Mutating a nanobody against a KTSC domain protein

The target was a KTSC domain-containing protein from Oenococcus oeni: MEFRKVMSNNINHVGYDQNTGKLTVIFRDGRVYSYGNIAFKTYYSFINATSIGRYFAIYIKHRPYQRGY

The starting binder was a 124-residue nanobody: EVQLLESGGGEVQPGGSLRLSCAASGFTLSNSIMSWYRQAPGKQREWVSIILSPTLDDYAESVKGRFTISRDNAKNTLYLQMSSLRAEDTAVYYCARLRRVSEPVPDGGGSYYWGQGTLVTVKP

Predicted structure:
Amino acid sequence: MEFRKVMSNNINHVGYDQNTGKLTVIFRDGRVYSYGNIAFKTYYSFINATSIGRYFAIYIKHRPYQRGY
Amino acid sequence: EVQLLESGGGEVQPGGSLRLSCAASGFTLSNSIMSWYRQAPGKQREWVSIILSPTLDDYAESVKGRFTISRDNAKNTLYLQMSSLRAEDTAVYYCARLRRVSEPVPDGGGSYYWGQGTLVTVKP
């Protein structure tokens, strides 16, 4: 899994594993959530969104997740 | 079992330097995402720094340019080199290992395994 820094008030880093479809979000406050079954198109749209935080809230936040990576 | 043991804290004058160490056991540190956090009296714990990979690390804005995260894989040890210390850096510093979802949830829950902490006091 490769991580990248993103520009957001709340999200520091995003990681994605295209082999498994796992998306990991690292927040400024130390929370870490992993989301399964995330399509590459969703990941690509997320990291290129005008607002990373808004995209997350609308399209990702509600999905099943586990803490950690 | 995962264990993290911090050391190197102490008293220092403003502008001084300290190096914190975190001895890791029960896992290979070079294969892990490792982080430092700190908690000042009466405040919430705050993120300080993270190593995400051999080529990617990051810092909270308040410590950028003054603190350096590093590791010695042969010693299985994480470091935080602190310089230009200020009174506001006074805190208990915690070493943290990011939990993989396949691993047991630690006591206290959440996303990290935590050390016991080491106290850093910067004199006014």

The site covered the target's strands and the loops at R28–D29 and Q66–Y69. The binder's CDR1 and CDR2 gathered around target F3, with CDR2 also reaching K5 and H13, while CDR3 lay against target G30, V32 and the tail ending in Y69. Numbering is sequential along each chain, with no antibody scheme.

Each candidate was made from the best design so far, the parent sequence, and compared with it. All structures and outcomes here are model predictions, untested by experiment.

The first candidate put L98->S on the binder, and predicted binding fell sharply. This CDR3 leucine had rested against target V32 and Y69. Serine reached only Y69, and binder R100 lost its hydrogen bond to that tyrosine. A small polar side chain probably could not cover this hydrophobic patch.

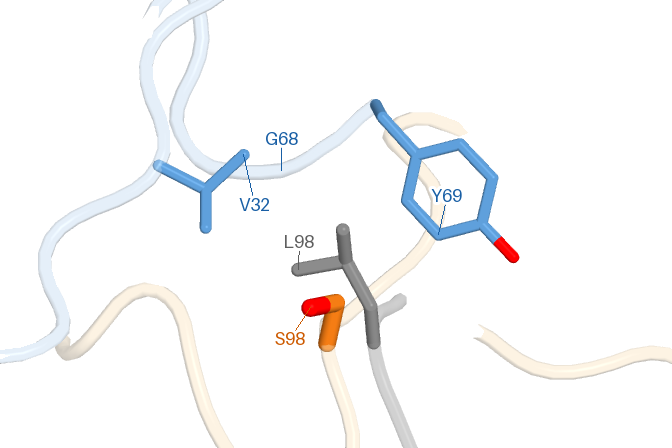
L98->S beside target V32 and Y69, with the old side chain in gray, the new one in orange and target residues in blue. Throughout, dashed lines are the polar contacts of just the one model drawn; a bond that most other predictions lack is treated as absent in the text.

After Y112->L, the binder was predicted to hold the target more tightly than the parent sequence did. The CDR3 tyrosine had touched target G30 and V32, whereas leucine touched only G30. However, binder L98 now reached target I26, and binder S111 met target R31, so the smaller residue may have let its neighbors settle closer. This became the parent sequence.

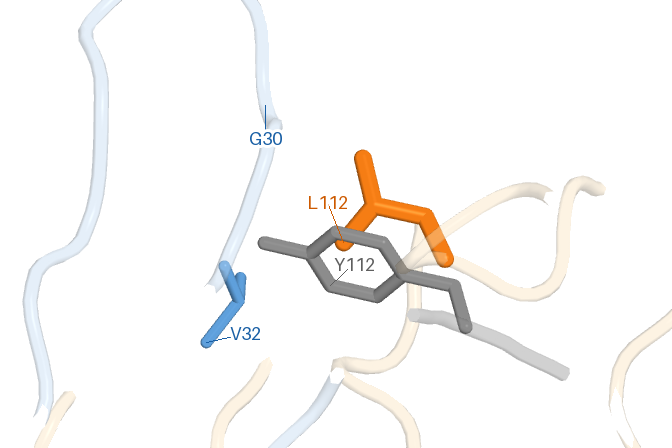
Y112->L beside target G30 and V32.

Calculations indicated that L56->W + V101->L + G109->D disfavored complex formation. In CDR2, tryptophan extended the contact with target F3 to R4, K5 and H13. In CDR3, position 101 stayed on the target's tail and 109 kept its backbone hydrogen bond to target R67. The contacts did not explain the decline.

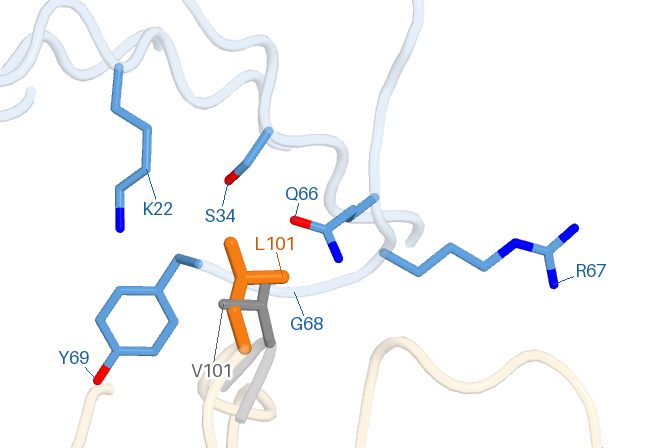
V101->L beside target Q66, G68 and Y69.

I50->M + R99->D + V101->H left a much weaker binder in the model. M50 in CDR2 reached target I26, and H101 hydrogen-bonded to target Q66, but D99 lacked arginine's bond to the target R67 backbone. Binder D58 also lost its salt bridge to target K5, while target Y69 lost its contact with L98 and its hydrogen bond from R100. These losses apparently outweighed the gains.

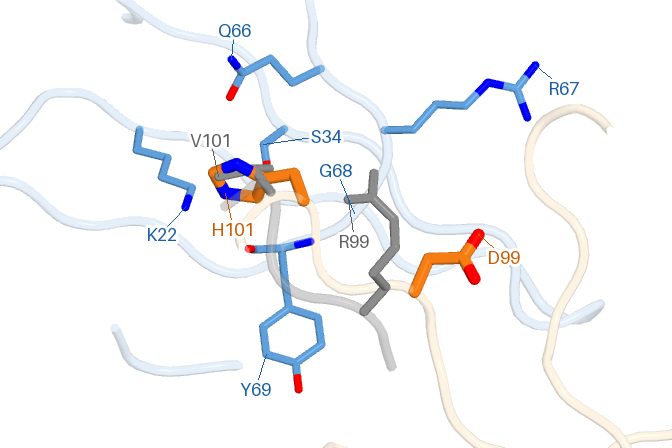
V101->H and R99->D beside target Q66, R67 and Y69.

Carrying I50->L + L52->H + G109->F, the binder was greatly impaired in predicted binding. In CDR2, L50 moved against target H13, while H52 lost that contact and kept only F3. F109 gave up the backbone bond to target R67, perhaps because it needed glycine's flexibility, though aspartate had preserved it too, making bulk the likelier problem.

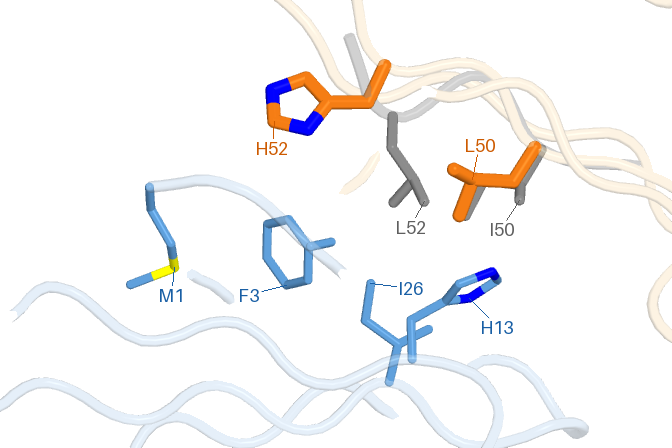
L52->H and I50->L beside target F3, H13 and I26.

With R100->S + V101->G + S111->T, computed binding was far below the parent sequence's. The original residues had held the target's tail and the strand at R31 and V32. The model could not place this candidate reliably, leaving its new contacts unknown.

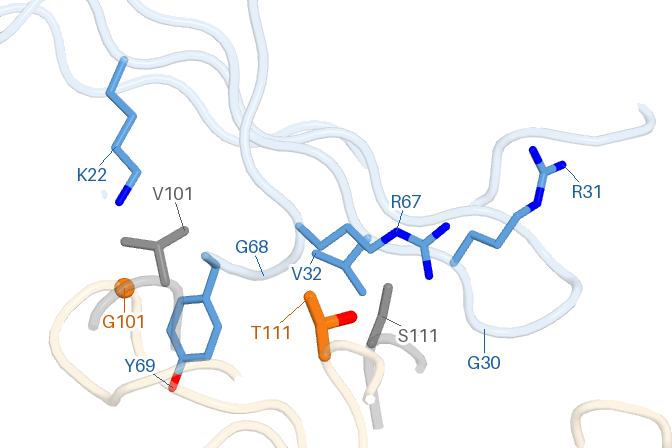
S111->T and V101->G laid onto the parent sequence's pose, near target R31, V32 and Y69.

After S32->G + R100->Y + L112->F, the binder was expected to grip more loosely. Its CDR1 position 32 only grazed target Y69 either way, and Y100 kept arginine's packing and hydrogen bond there. F112 regained target V32, but the contacts of L98 with target I26 and S111 with target R31 disappeared, again suggesting that a ring at 112 held its neighbors away.

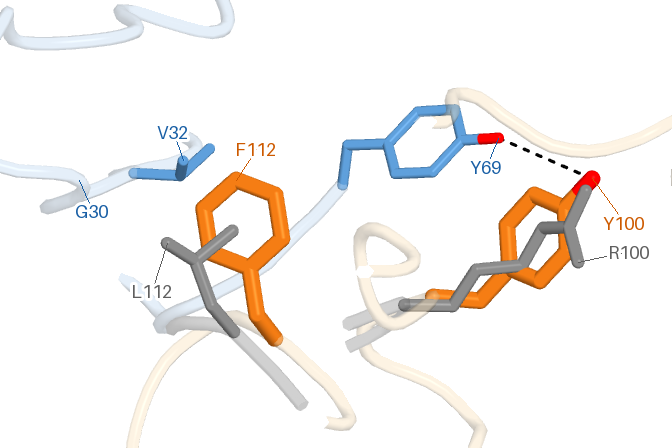
R100->Y and L112->F beside target G30, V32 and Y69.

Calculations indicated that R100->M + G109->Y + L112->Y strongly disfavored the complex. These CDR3 positions had contacted target Y69, R67 and G30, respectively. No trustworthy bound structure emerged, and the mutations' effects could not be separated.

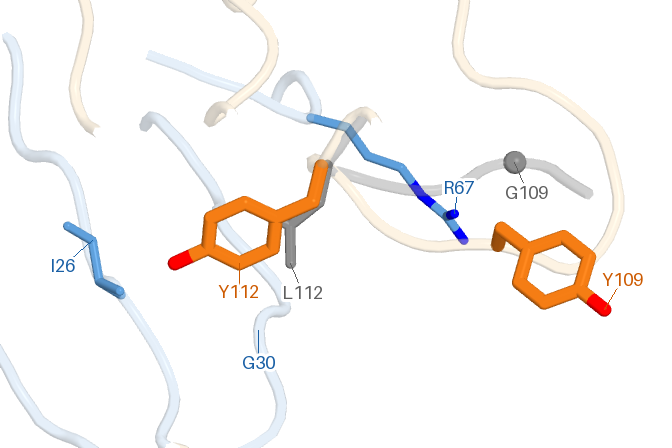
L112->Y and G109->Y laid onto the parent sequence's pose, near target I26, G30 and R67.

R100->F alone made a far weaker predicted binder. Arginine had both lain against target Y69 and hydrogen-bonded to it. Phenylalanine offers packing without charge or a side-chain hydrogen bond, which may have mattered, but its placement was too uncertain to tell.

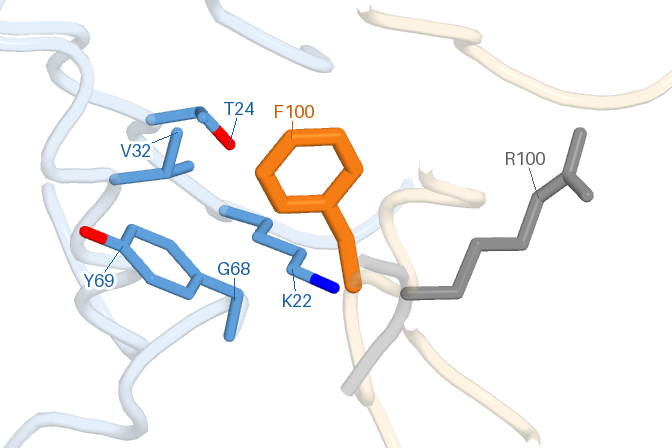
R100->F near target V32, G68 and Y69.

Carrying D58->L + R99->Q + S111->Q, the binder was severely impaired in modelled binding. D58 had paired with target K5 and H13, while R99 and S111 had bonded to the target's backbone. Leucine cannot form a salt bridge, a plausible cost, although there was no dependable structure to inspect.

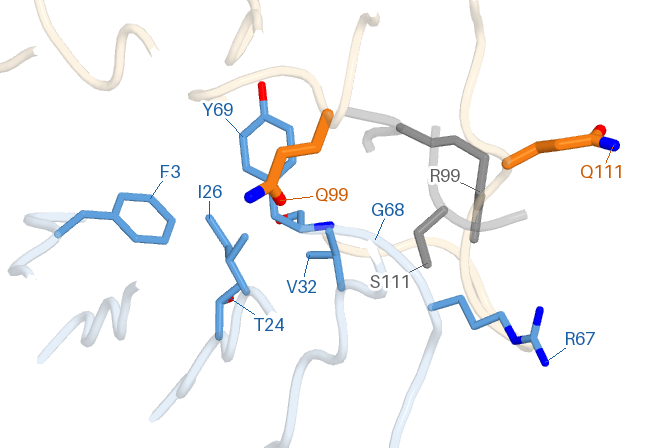
R99->Q and S111->Q laid onto the parent sequence's pose, near target V32, R67 and Y69.

With I50->T + L56->M + R99->V, predicted binding went up. T50 still only brushed target H13, while flexible M56 kept target F3 and added R4. V99 lost the bond to target R67 but retained the backbone pairing with Y69, which needs no particular side chain. Elsewhere, binder I33 gained a backbone hydrogen bond to target Y69, and framework Y37 engaged target R28 and D29. No single mutation could be credited, and all three entered the parent sequence.

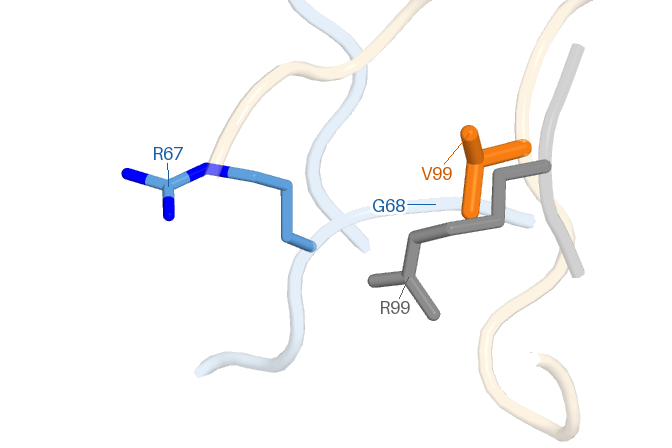
R99->V beside target R67 and G68.

After T50->N + M56->V + R100->Q, the modelled hold was much looser. N50 leaned on target H13 and Q100 added a hydrogen bond to target Y69, but V56 lost methionine's contacts with target F3 and R4. The shorter reach at 56, the loss of arginine at 100, or both may have contributed.

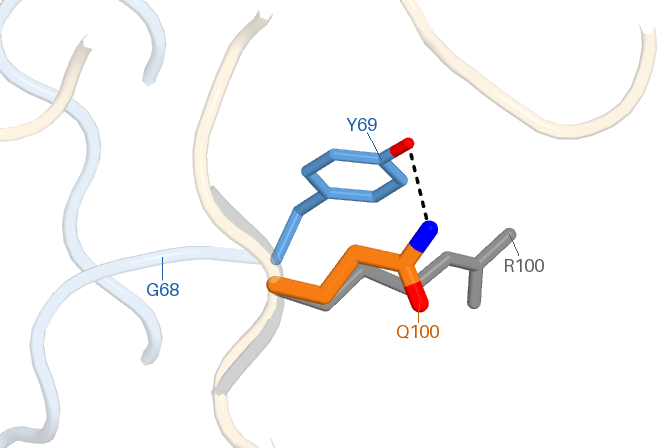
R100->Q beside target G68 and Y69.

Calculations showed I33->M + D58->E + R100->V weighing heavily against complex formation. In the parent sequence, I33 had spanned target F3 and Y69, D58 had held K5 and H13, and R100 had rested on Y69. Glutamate preserved the charge at 58, but without a reliable arrangement of the complex, the cause remained open.

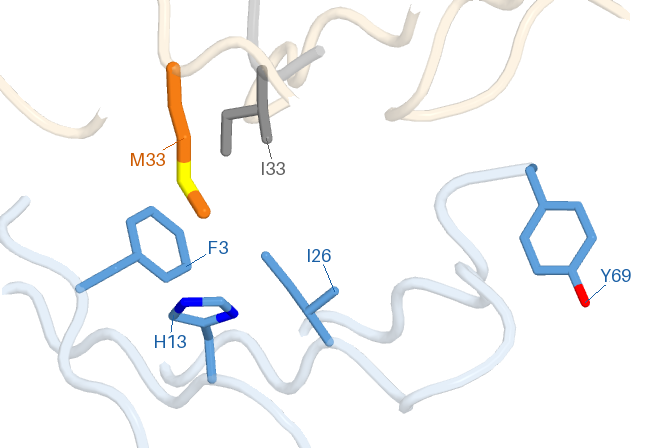
I33->M near target F3, H13, I26 and Y69.

V99->R + V105->E + S111->D produced a stronger predicted binder. D111 kept serine's contacts, including the hydrogen bond to the target V32 backbone, and added a salt bridge to target R67, although binder G109 lost its bond to that residue. R99 kept the backbone pairing with target Y69, and position 105 made no lasting contact before or after. The new charge pair was the likeliest explanation, though it was not tested alone. This became the parent sequence.

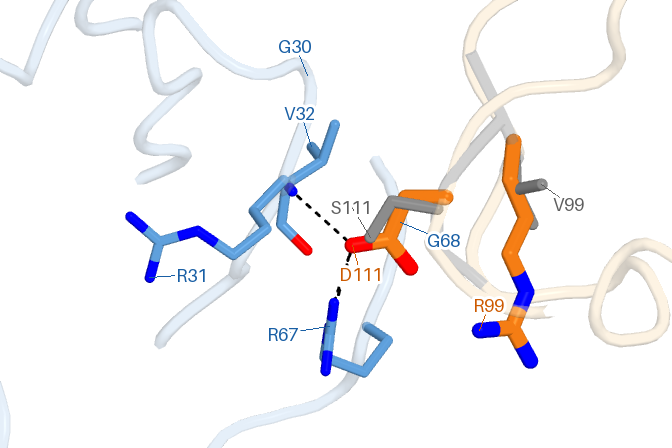
S111->D and V99->R beside target R31, V32 and R67.

Carrying L98->F + D111->Q + L112->Y, the binder was greatly impaired in computed binding. F98 kept leucine's partners, and Y112 added a hydrogen bond to the target G30 backbone. Longer, neutral Q111 traded the salt bridge with target R67 for a hydrogen bond and lost both the R31 contact and the bond to V32. Binder Y37 also let go of target R28 and D29, suggesting a wider shift in fit.

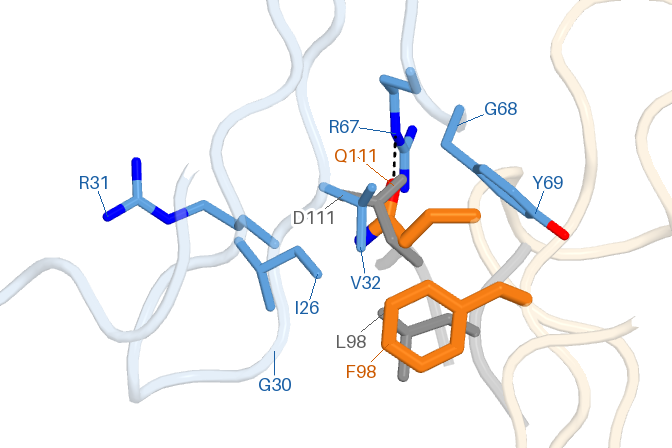
D111->Q and L98->F beside target I26, V32, R67 and Y69.

With L98->I + D111->S + L112->Y, predicted binding dropped steeply. I98 added target G68 and Y112 added target V32, but S111 lost target R31 and R67, including the salt bridge. Binder Y37 lost its contacts along target R28 to G30. Extra packing seemingly could not replace those largely polar interactions.

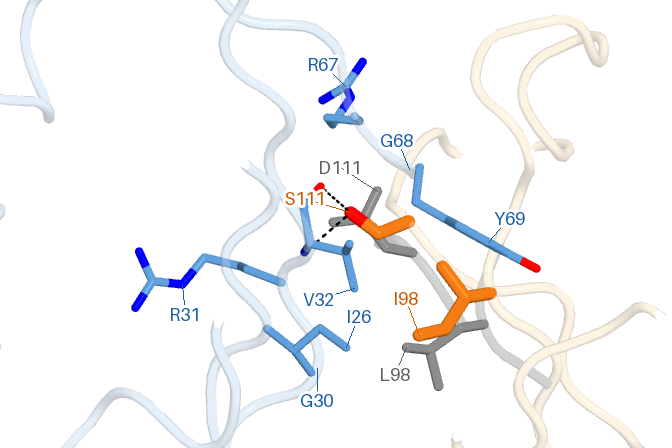
D111->S and L98->I beside target I26, R31, V32 and R67.

After I33->M + M56->S + D58->N, the binder was predicted to hold on far more loosely. M33 kept isoleucine's contacts and added target I26. However, S56 lost target F3 and R4, while neutral N58 lost target K5 and scarcely reached H13. The weakened CDR2 contacts were a likely cause, and binder R99 also sat near the like-charged target R67.

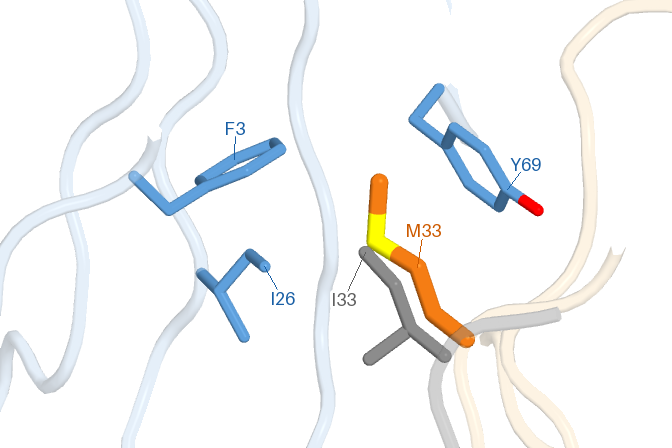
I33->M beside target F3, I26 and Y69.

Calculations indicated that S32->G + L52->Y + L98->I strongly disfavored binding. Binder position 32 stayed marginal, I98 kept leucine's partners, and Y52 added target I26 and a hydrogen bond to H13. Yet binder I33 lost its bond to target Y69, and Y37 lost target R28 and D29. The altered side-chain shapes may have shifted how the nanobody sat.

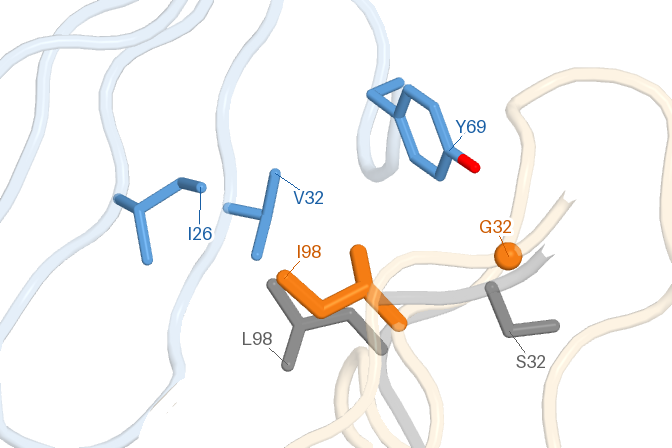
L98->I and S32->G beside target I26, V32 and Y69.

The best design overall carried I50->T + L56->M + V105->E + S111->D + Y112->L, with position 99 back at arginine. It was predicted to bind far better than the start, through a confidently modelled interface: EVQLLESGGGEVQPGGSLRLSCAASGFTLSNSIMSWYRQAPGKQREWVSTILSPTMDDYAESVKGRFTISRDNAKNTLYLQMSSLRAEDTAVYYCARLRRVSEPEPDGGGDLYWGQGTLVTVKP

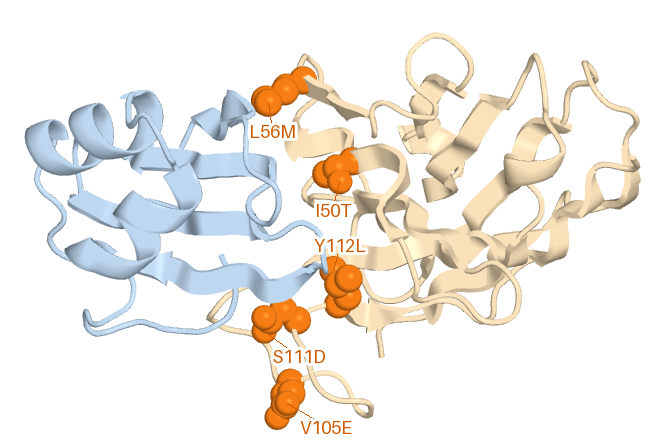
The whole final complex, with the target in pale blue, the binder in pale orange and side chains that differ from the start as orange spheres.

Against this target, the predictions favored a hydrophobic center with an acidic residue on either side. In the center, binder L98 covered target I26, V32 and Y69, I33 spanned F3 and Y69, and L52 lay on F3 and H13. Binder D58 paired with target K5, and D111 with target R67. The predictions also favored a long, flexible methionine at 56 against target F3 and R4, arginine at 100 and valine at 101 along the target's tail, and leucine at 112 over target G30, with framework Y37 bonding to the nearby target backbone. Position 99 appeared to work mainly through its backbone, and both valine and arginine occurred in improved candidates.

The clearest things to avoid, each supported by a single mutation, were serine at 98, phenylalanine at 100 and tyrosine at 112. Combined mutations gave less direct warnings against shortening 56, replacing D58 or D111, and reshaping 33, 52 or 98. Every candidate that replaced R100 fared worse. A side chain that touched more of the target often came with poorer predicted binding, so each mutation was best judged by what happened across the whole interface.